Building an antibody against a Nitratiruptor transport lipoprotein, mutation by mutation

The target is the ABC-type transport auxiliary lipoprotein component domain-containing protein from Nitratiruptor.

Target sequence: MRFVWLIALLMMGCAQKVYHQPYIETTAHYHTKIFIGVADVELPDYLLIDKILVQEESERFIDFALAGEPDELLTKRLIAYLRSYLGNENVLHYPWEGDKVPRCIVKLHVDAIYIHADQLVIEGYYFDKKFVVKKDLQENIQQTFDSALQNLYAMVAKDVAKRCLHKKIDAN

Starting antibody, heavy (H:) and light (L:) variable domains, each numbered sequentially along its chain: VH: QVKLVQSGAEVKKPGASVKVSCKASGYNSTKFNYAWVRQAPGQGLEWIGEIQPKKGKTNYAQKFQGRATMTADTSTSTVYMELSSLRSEDTAVYYCARGGRTSGKFAVWGQGTTVTVSS VL: DIQMTQSPSSLSASVGDRVTITCQASQDIFGLLNWYQQKPGKAPKLLIYYGGALKSGVPSRFSGSGSGTDYTFTISSLQPEDIATYYCQQELNNVKTFGGGTKVEIK

Predicted structure:
Amino acid sequence: MRFVWLIALLMMGCAQKVYHQPYIETTAHYHTKIFIGVADVELPDYLLIDKILVQEESERFIDFALAGEPDELLTKRLIAYLRSYLGNENVLHYPWEGDKVPRCIVKLHVDAIYIHADQLVIEGYYFDKKFVVKKDLQENIQQTFDSALQNLYAMVAKDVAKRCLHKKIDAN
Amino acid sequence: QVKLVQSGAEVKKPGASVKVSCKASGYNSTKFNYAWVRQAPGQGLEWIGEIQPKKGKTNYAQKFQGRATMTADTSTSTVYMELSSLRSEDTAVYYCARGGRTSGKFAVWGQGTTVTVSS
Amino acid sequence: DIQMTQSPSSLSASVGDRVTITCQASQDIFGLLNWYQQKPGKAPKLLIYYGGALKSGVPSRFSGSGSGTDYTFTISSLQPEDIATYYCQQELNNVKTFGGGTKVEIK
């Protein structure tokens, strides 16, 4: 019919699958032992496949393969980033079993990933605010996405530190 | 587009069991979390439990532990809820709803299945 | 299981009025709360998730806020099409409890 998002435009000359590794490094800025829960990263339905699809223009998509489910990979990367940034091994996937009480729960919701005005844009919501992350396109769209994601995770980590740590750090 | 189509209305006697089906359409439907929610006449929504078909993981509200059983057939993208030892207070419309892959943010709902329990 | 106490159970308001509905959880739910609209004879419809995020296509007159155990749903200017029952629902743990609902009517 007239619903055109069903057209998956494969990029010319991009023949081979490239598996994206879920790894982001950062240096510790804090040291804490409070429990911080990380809920599964929420993605729009069109990203719940084994690919990241970046909408280019109104109906075109650029893809690159992931090794596994994209929400799981992005969640594991977020946990790893937060553990490293906060110096805190008690940043854990939520929900967990047992009676540990979280100081905070981080729920990152991605509403859209698209290209606009020669920038890759990630939009969404975490805690009580909307976010927009923009990154100028480079030749390698996967590297552009990784850079945008790193900027997003740095924003989340700074807000987690501000929101979740100040009183428990002071008490310890 | 994701749609949830449920089985037709059921009339049961007290003590019987009922099994309601919910067929999911759409790409990767078996990866999502599916919940069953009921609504007795004139009453509010009551969450019964959930299943993620691909992993087979289930969770039930304490009230329904031991009476509700949720299963899935991944080859047909269909989830089921069976409620045993029916009583008149189990008379309700039974909805299936789809959340995210693991979340309980239920954005897609079936049309509902009326289950009537009467002697 | 987490109990969700929703109030009021019903209300009547005029078109253009501000409407406020509250939910109280039996424990801290860390903003993991969703709001649904249900019109008579229809399945519920998700409006607001994660405390305050509007689902795509939901009018901006709907909003949600709150933290800890106390959450608020607001319709800034009630419209005739907003006649419905509204439910909160928490998703903190594996059991996703609904509130009792609030029936909203036009005077």

Every structure and every binding outcome described here is a computer prediction; none was measured in a laboratory.

The affinity conferred by glycine in place of H:Ser103 together with alanine in place of L:Leu92 is predicted to trail that of the starting design, which therefore remains the working design. H:Ser103, in the third heavy-chain CDR loop, hydrogen-bonds to the target's Glu42; glycine has no side chain to do so and makes no steady contact. L:Leu92, in the third light-chain loop, packs against the target's Tyr94, while alanine keeps only a backbone hydrogen bond to it. Losing a polar partner and some greasy surface may both matter, but the pair can't be separated here.

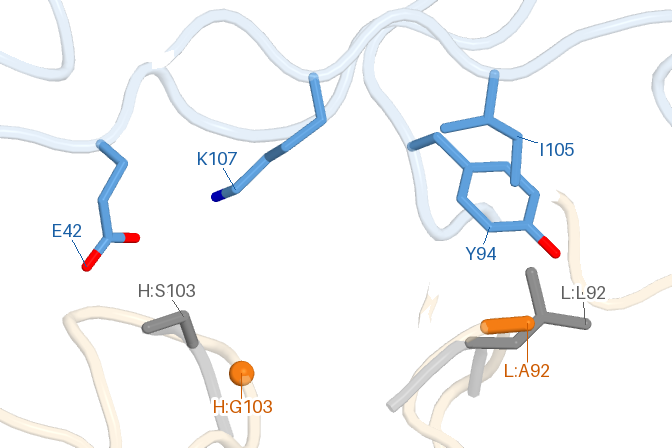
Glycine in place of H:Ser103 and alanine in place of L:Leu92, with the old side chains in gray, the new ones in orange and the target's Glu42, Tyr94, Ile105 and Lys107 in blue. Throughout, dashed lines are the polar contacts of just the one model drawn; the discussion ignores those that don't recur across predictions.

Put simply, serine in place of L:Ala53 is predicted to make this binder stick to the target less tightly, so the working design is unchanged. L:Ala53 sits in the second light-chain loop, against the ring of the target's Tyr125. Serine swaps that packing for a hydrogen bond to the same tyrosine. A likely reason for the drop is that the small nonpolar side chain suits the aromatic ring better than a polar one. Some neighboring contacts with the target's Lys107 and His109 also disappear.

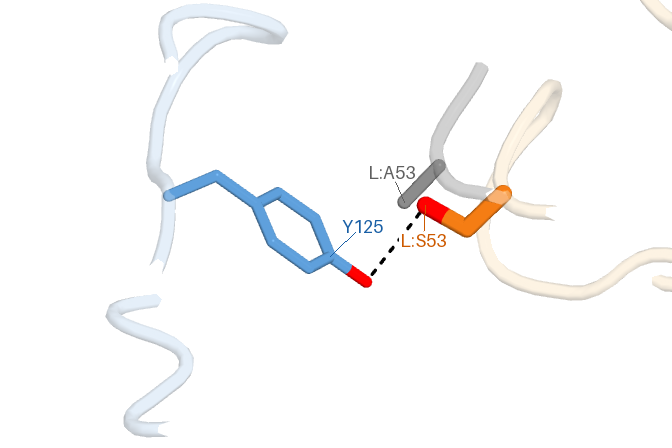
Serine in place of L:Ala53, beside the target's Tyr125.

Swapped into the working design, tyrosine in place of H:Lys105, glycine in place of H:Ala107 and phenylalanine in place of L:Leu92 are together predicted to impair binding badly, and none is kept. H:Lys105, late in the third heavy-chain loop, starts with a hydrogen bond to the target's His109. In this mutant the whole antibody settles elsewhere: H:Tyr105 leans on Glu97 of the target, H:Gly107 only grazes that residue, and L:Phe92 has left Tyr94 for Arg77. With the binding mode itself changed, the contacts can't show which mutation is to blame.

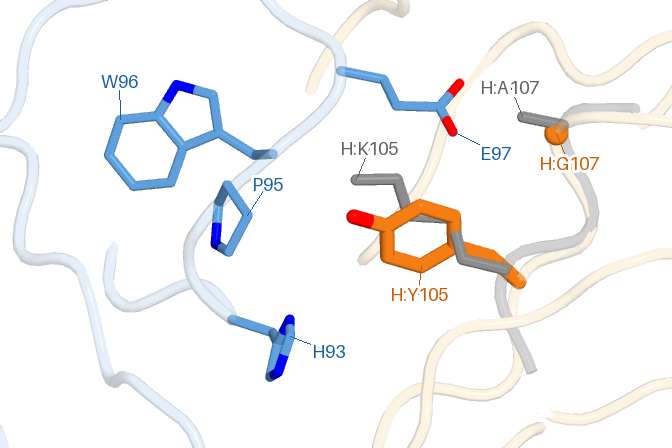
Tyrosine in place of H:Lys105 and glycine in place of H:Ala107, with the old binder laid onto the new pose and the target's His93, Pro95, Trp96 and Glu97 shown.

Benchmarked against the working design, the mutant with leucine in place of H:Ser103 is predicted to rank far lower for binding, and the serine stays. This mutation is made alone, so the large loss belongs to it. The model can't place the mutant reliably, which leaves no new contacts to read. The old one is informative, though: the serine hydrogen-bonds to the target's acidic Glu42, and leucine's nonpolar side chain can't replace that bond.

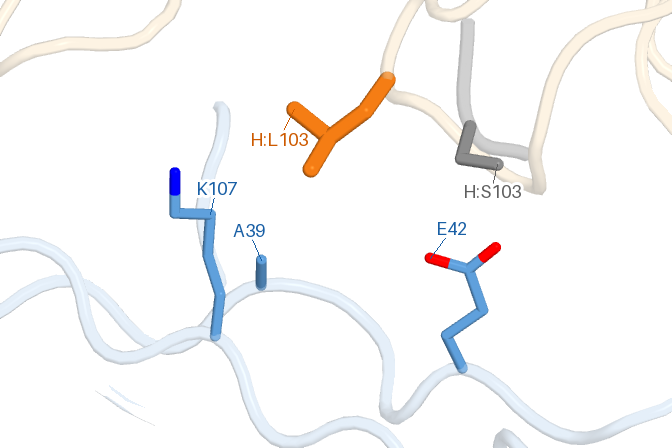
Leucine in place of H:Ser103, near the target's Ala39, Glu42 and Lys107.

The affinity conferred by isoleucine in place of H:Thr102 together with tryptophan in place of L:Tyr50 is predicted to trail that of the working design by a wide margin, so neither is carried forward. H:Thr102, in the third heavy-chain loop, hydrogen-bonds to the target's Asp40 and packs against it. L:Tyr50, in the second light-chain loop, lies against Lys107 and Tyr125 of the target. Isoleucine can't hydrogen-bond through its side chain, which may explain part of the loss. The mutant's placement is too uncertain to say what the tryptophan does.

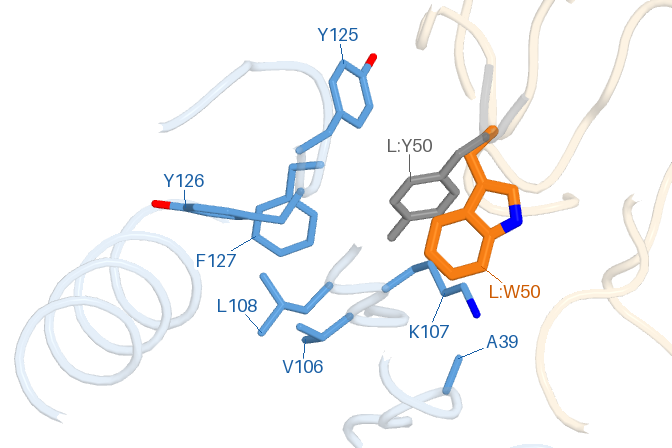
Tryptophan in place of L:Tyr50, with the variant laid onto the earlier design's pose around the target's Ala39, Val106, Lys107, Leu108, Tyr125, Tyr126 and Phe127.

Put simply, serine in place of H:Arg98 and alanine in place of H:Gly100 are predicted to make this binder stick to the target much less tightly, and the working design stays put. Both residues lie in the third heavy-chain loop. H:Arg98 forms a salt bridge with the target's Asp45; serine carries no charge and touches nothing steadily. H:Ala100 gains only glancing contacts with Glu42, Leu43 and Leu48, while nearby H:Thr102 loses its hydrogen bond to Asp40. The missing positive charge is the most plausible cause, though the two mutations weren't tried apart.

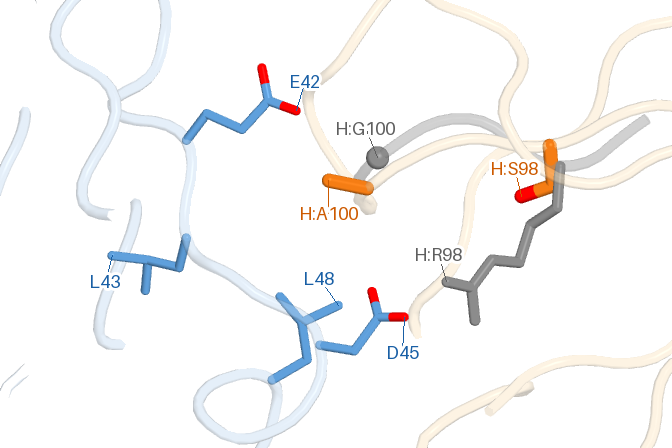
Serine in place of H:Arg98 and alanine in place of H:Gly100, near the target's Glu42, Leu43, Asp45 and Leu48.

Swapped into the working design, methionine in place of H:Lys31 plus isoleucine in place of L:Ala53 is not predicted to alter binding noticeably, so the working design is retained. H:Lys31, in the first heavy-chain loop, makes a salt bridge with the target's Glu69. Methionine gives that up and rests on Ile49 instead, while L:Ile53 still packs on Tyr125. The antibody also shifts a little: H:Arg101 loses its salt bridges with Asp71 and Glu72, and H:Lys55 picks up one with Glu69. The even result may reflect nonpolar contacts and new partners offsetting lost charge pairs.

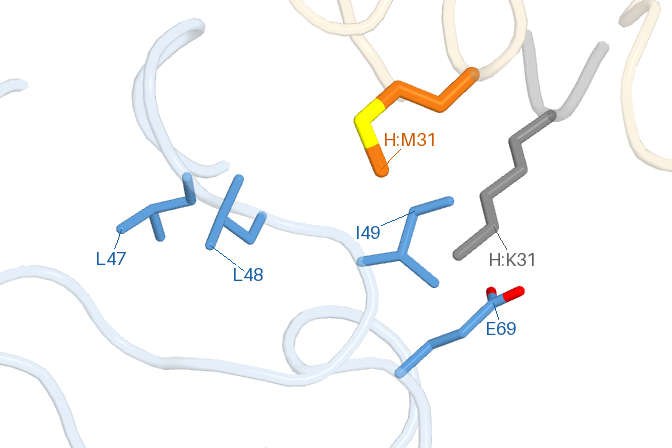
Methionine in place of H:Lys31, near the target's Leu47, Leu48, Ile49 and Glu69.

Benchmarked against the working design, the mutant with threonine in place of H:Gly100, leucine in place of L:Phe30 and aspartate in place of L:Ala53 is predicted to rank far lower for binding, and it is set aside. L:Phe30, in the first light-chain loop, normally packs across the target's Pro102, Cys104 and Ile105. The model finds no trustworthy placement for this mutant, so its contacts can't explain the loss. One reasonable suspicion is the aspartate, which brings a charge to the spot where alanine sits against Tyr125.

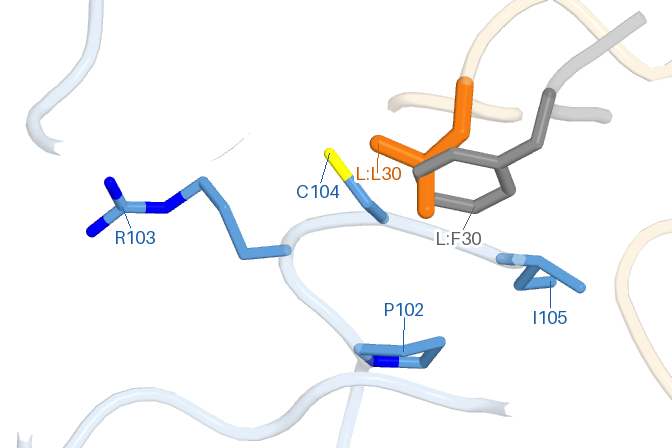
Leucine in place of L:Phe30, near the target's Pro102, Arg103, Cys104 and Ile105.

The affinity conferred by phenylalanine in place of L:Leu32 together with proline in place of L:Val95 is predicted to exceed that of the working design, and this mutant becomes the new one. L:Leu32, in the first light-chain loop, packs only on the target's Lys107. The larger, aromatic phenylalanine reaches Ala39 and Ile105 as well, which probably drives the gain. L:Pro95, like the valine before it, makes no steady contact, so any contribution from it is unexplained. Two hydrogen bonds elsewhere, from H:Lys105 to His109 and from L:Tyr49 to Asp111, are lost along the way.

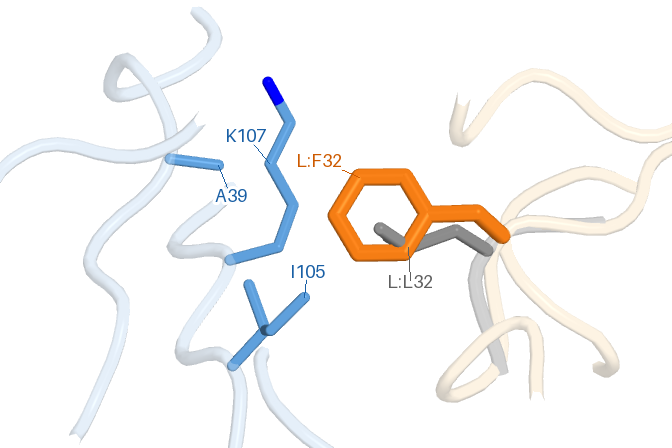
Phenylalanine in place of L:Leu32, near the target's Ala39, Ile105 and Lys107.

Put simply, isoleucine in place of H:Lys31, serine in place of L:Phe32 and proline in place of L:Gly52 are predicted to make this binder stick to the target less tightly, so the working design keeps its lysine, phenylalanine and glycine. H:Lys31 now bridges to both Asp50 and Glu69 of the target; isoleucine packs on Leu48 instead. L:Ser32 is small and polar, and it loses everything the phenylalanine touched. L:Pro52 makes no steady contact. The emptied aromatic site is a likely contributor, but the three are only tested together.

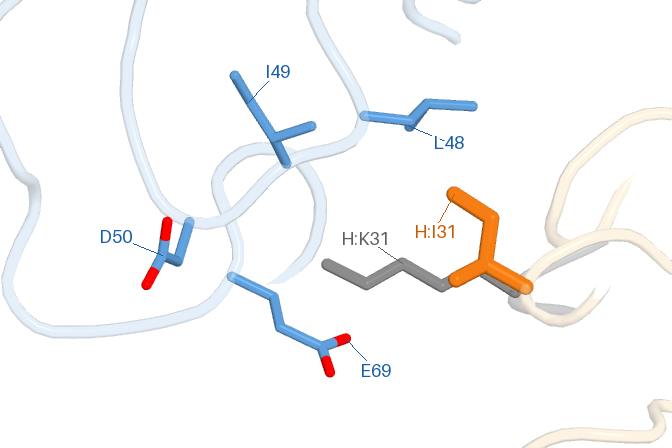
Isoleucine in place of H:Lys31, near the target's Leu48, Ile49, Asp50 and Glu69.

Swapped into the working design, tryptophan in place of L:Gly52 is predicted to boost binding to the target, and it is carried forward. The glycine, in the second light-chain loop, merely brushes Tyr125. Tryptophan packs on Tyr125, Asp128 and Lys130, and its side chain hydrogen-bonds to the backbone of Phe127. Since this is the only mutation, the gain is its own, and it plausibly comes from a large aromatic surface filling space that glycine left empty.

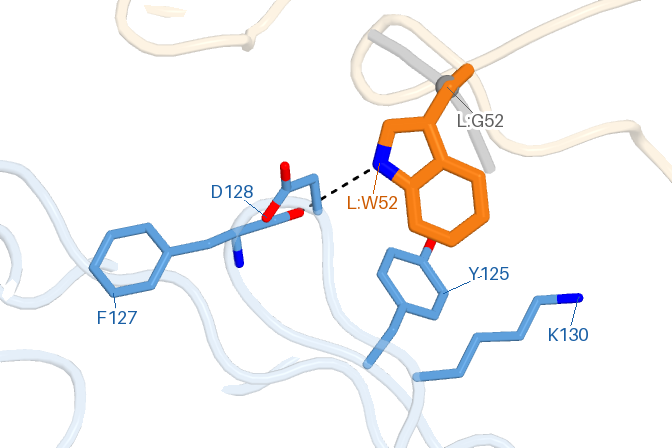
Tryptophan in place of L:Gly52, near the target's Tyr125, Phe127, Asp128 and Lys130.

Benchmarked against the working design, the mutant with tyrosine in place of H:Lys54, H:Phe106 and L:Gly31 is predicted to rank higher for binding, and it takes over as the working design. H:Tyr54, in the second heavy-chain loop, hydrogen-bonds to the target's Glu69, which the lysine hardly reached. L:Tyr31, in the first light-chain loop, packs on Phe127 and Asp128, where glycine made no steady contact. H:Tyr106 touches nothing steadily, just like the phenylalanine it replaces. The new aromatic and polar contacts fit the improvement, but the credit has to be shared.

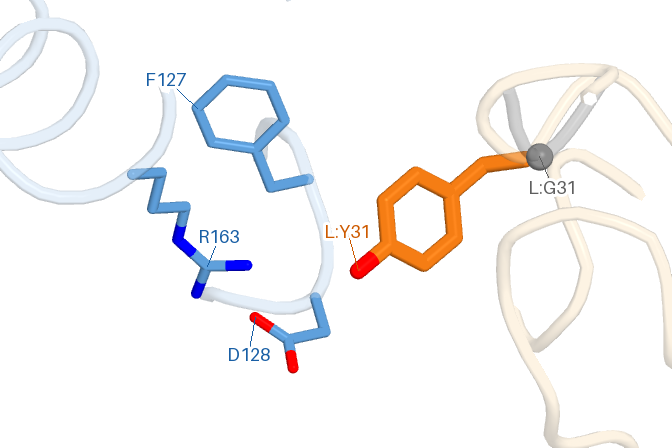
Tyrosine in place of L:Gly31, near the target's Phe127, Asp128 and Arg163.

The affinity conferred by arginine in place of L:Phe30, tryptophan in place of L:Tyr31 and phenylalanine in place of L:Tyr50 is predicted to trail that of the working design by a wide margin, and all three are dropped. L:Arg30 hydrogen-bonds to the backbone of the target's Pro102 but gives up packing on Pro102 and Cys104. L:Trp31 keeps its predecessor's contacts with Phe127 and Asp128. L:Phe50 keeps much of its packing but, lacking a hydroxyl, loses the hydrogen bond to the backbone of Phe127. Either that loss or a charge in a mostly nonpolar spot could be responsible.

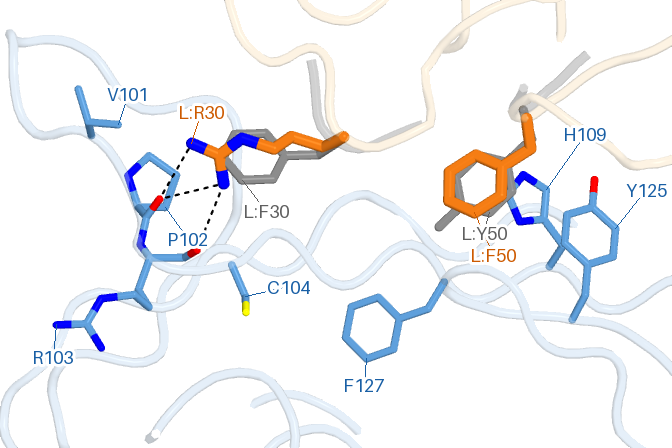
Arginine in place of L:Phe30 and phenylalanine in place of L:Tyr50, near the target's Val101, Pro102, Arg103, Cys104, His109, Tyr125 and Phe127.

Put simply, isoleucine in place of L:Phe30 and threonine in place of L:Tyr50 are predicted to make this binder stick to the target far less tightly, so both aromatic residues stay. L:Ile30 still packs on Ile105 and gains Phe127, but leaves Pro102 and Cys104. L:Thr50 holds on to Tyr125 alone, abandoning Lys107, His109, Tyr126 and Phe127. Threonine has a hydroxyl but no ring, so the lost aromatic surface is a likely cause, with the isoleucine's share unknown.

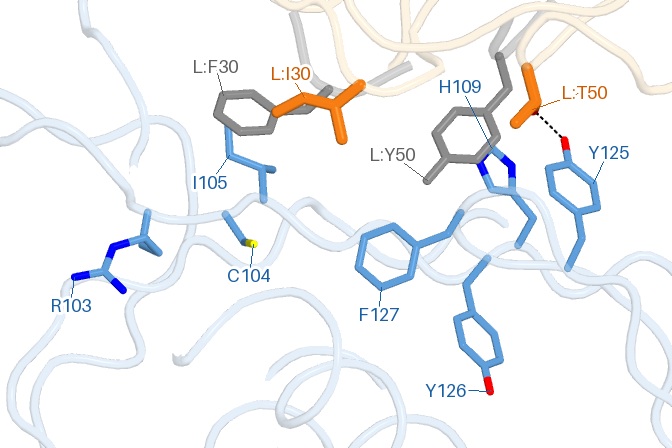
Isoleucine in place of L:Phe30 and threonine in place of L:Tyr50, near the target's Arg103, Cys104, Ile105, His109, Tyr125, Tyr126 and Phe127.

Swapped into the working design, leucine in place of L:Tyr49 is not predicted to alter binding to any real degree, and the tyrosine is kept. This framework residue only grazes the target's Tyr125, and leucine packs on it somewhat more. That small nonpolar gain may simply offset what the tyrosine offered.

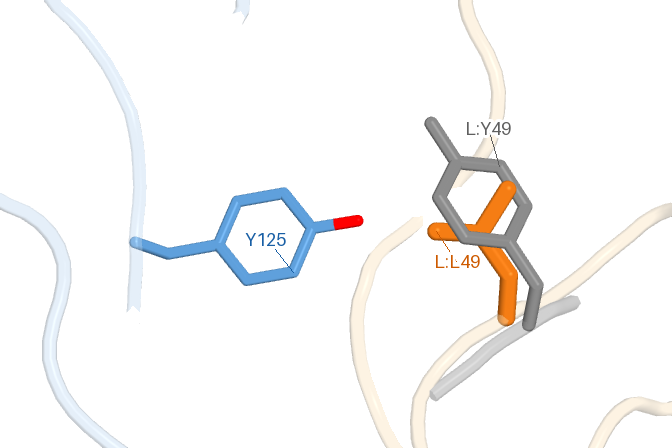
Leucine in place of L:Tyr49, near the target's Tyr125.

The best design overall is therefore the mutant with the three tyrosines, H:Tyr54, H:Tyr106 and L:Tyr31, which also carries L:Phe32, L:Pro95 and L:Trp52. It is predicted to bind far better than the starting antibody.

Final antibody, heavy and light variable domains: VH: QVKLVQSGAEVKKPGASVKVSCKASGYNSTKFNYAWVRQAPGQGLEWIGEIQPYKGKTNYAQKFQGRATMTADTSTSTVYMELSSLRSEDTAVYYCARGGRTSGKYAVWGQGTTVTVSS VL: DIQMTQSPSSLSASVGDRVTITCQASQDIFYFLNWYQQKPGKAPKLLIYYGWALKSGVPSRFSGSGSGTDYTFTISSLQPEDIATYYCQQELNNPKTFGGGTKVEIK

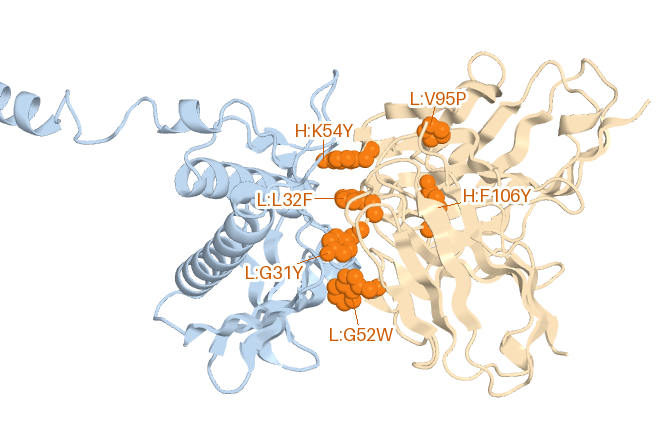
The whole final complex, with the target in pale blue, the binder in pale orange and the side chains that differ from the start as orange spheres.

What does this target want from a binder? On the heavy-chain side, the predictions favor positive charge and hydrogen bonding against a cluster of acidic residues. H:Arg98 pairs with Asp45, H:Arg101 with Asp71 and Glu72, and H:Lys55 with Glu72, though only the first of these was mutated. Position H:103 favors serine: leucine alone is predicted to cost a lot, and glycine also fares worse in company. H:Thr102 seems worth keeping for its bond to Asp40. H:Lys31 is more forgiving, since methionine breaks even alongside another mutation.

On the light-chain side, the predictions favor aromatic side chains against Ile105, Lys107, Tyr125 and Phe127. Tryptophan at L:52 has the clearest support, while phenylalanine at L:32 and tyrosine at L:31 arrived with other mutations. Every replacement tried for L:Phe30 or L:Tyr50 is predicted to lose heavily, always in combination, so both are best left alone; L:50 appears to want a ring and a hydroxyl together. L:53 favors a nonpolar side chain, with alanine ahead of serine. The things to avoid are removing positive charge facing the acidic cluster, putting a greasy side chain at H:103, and placing small, polar or charged residues where the light chain's rings pack.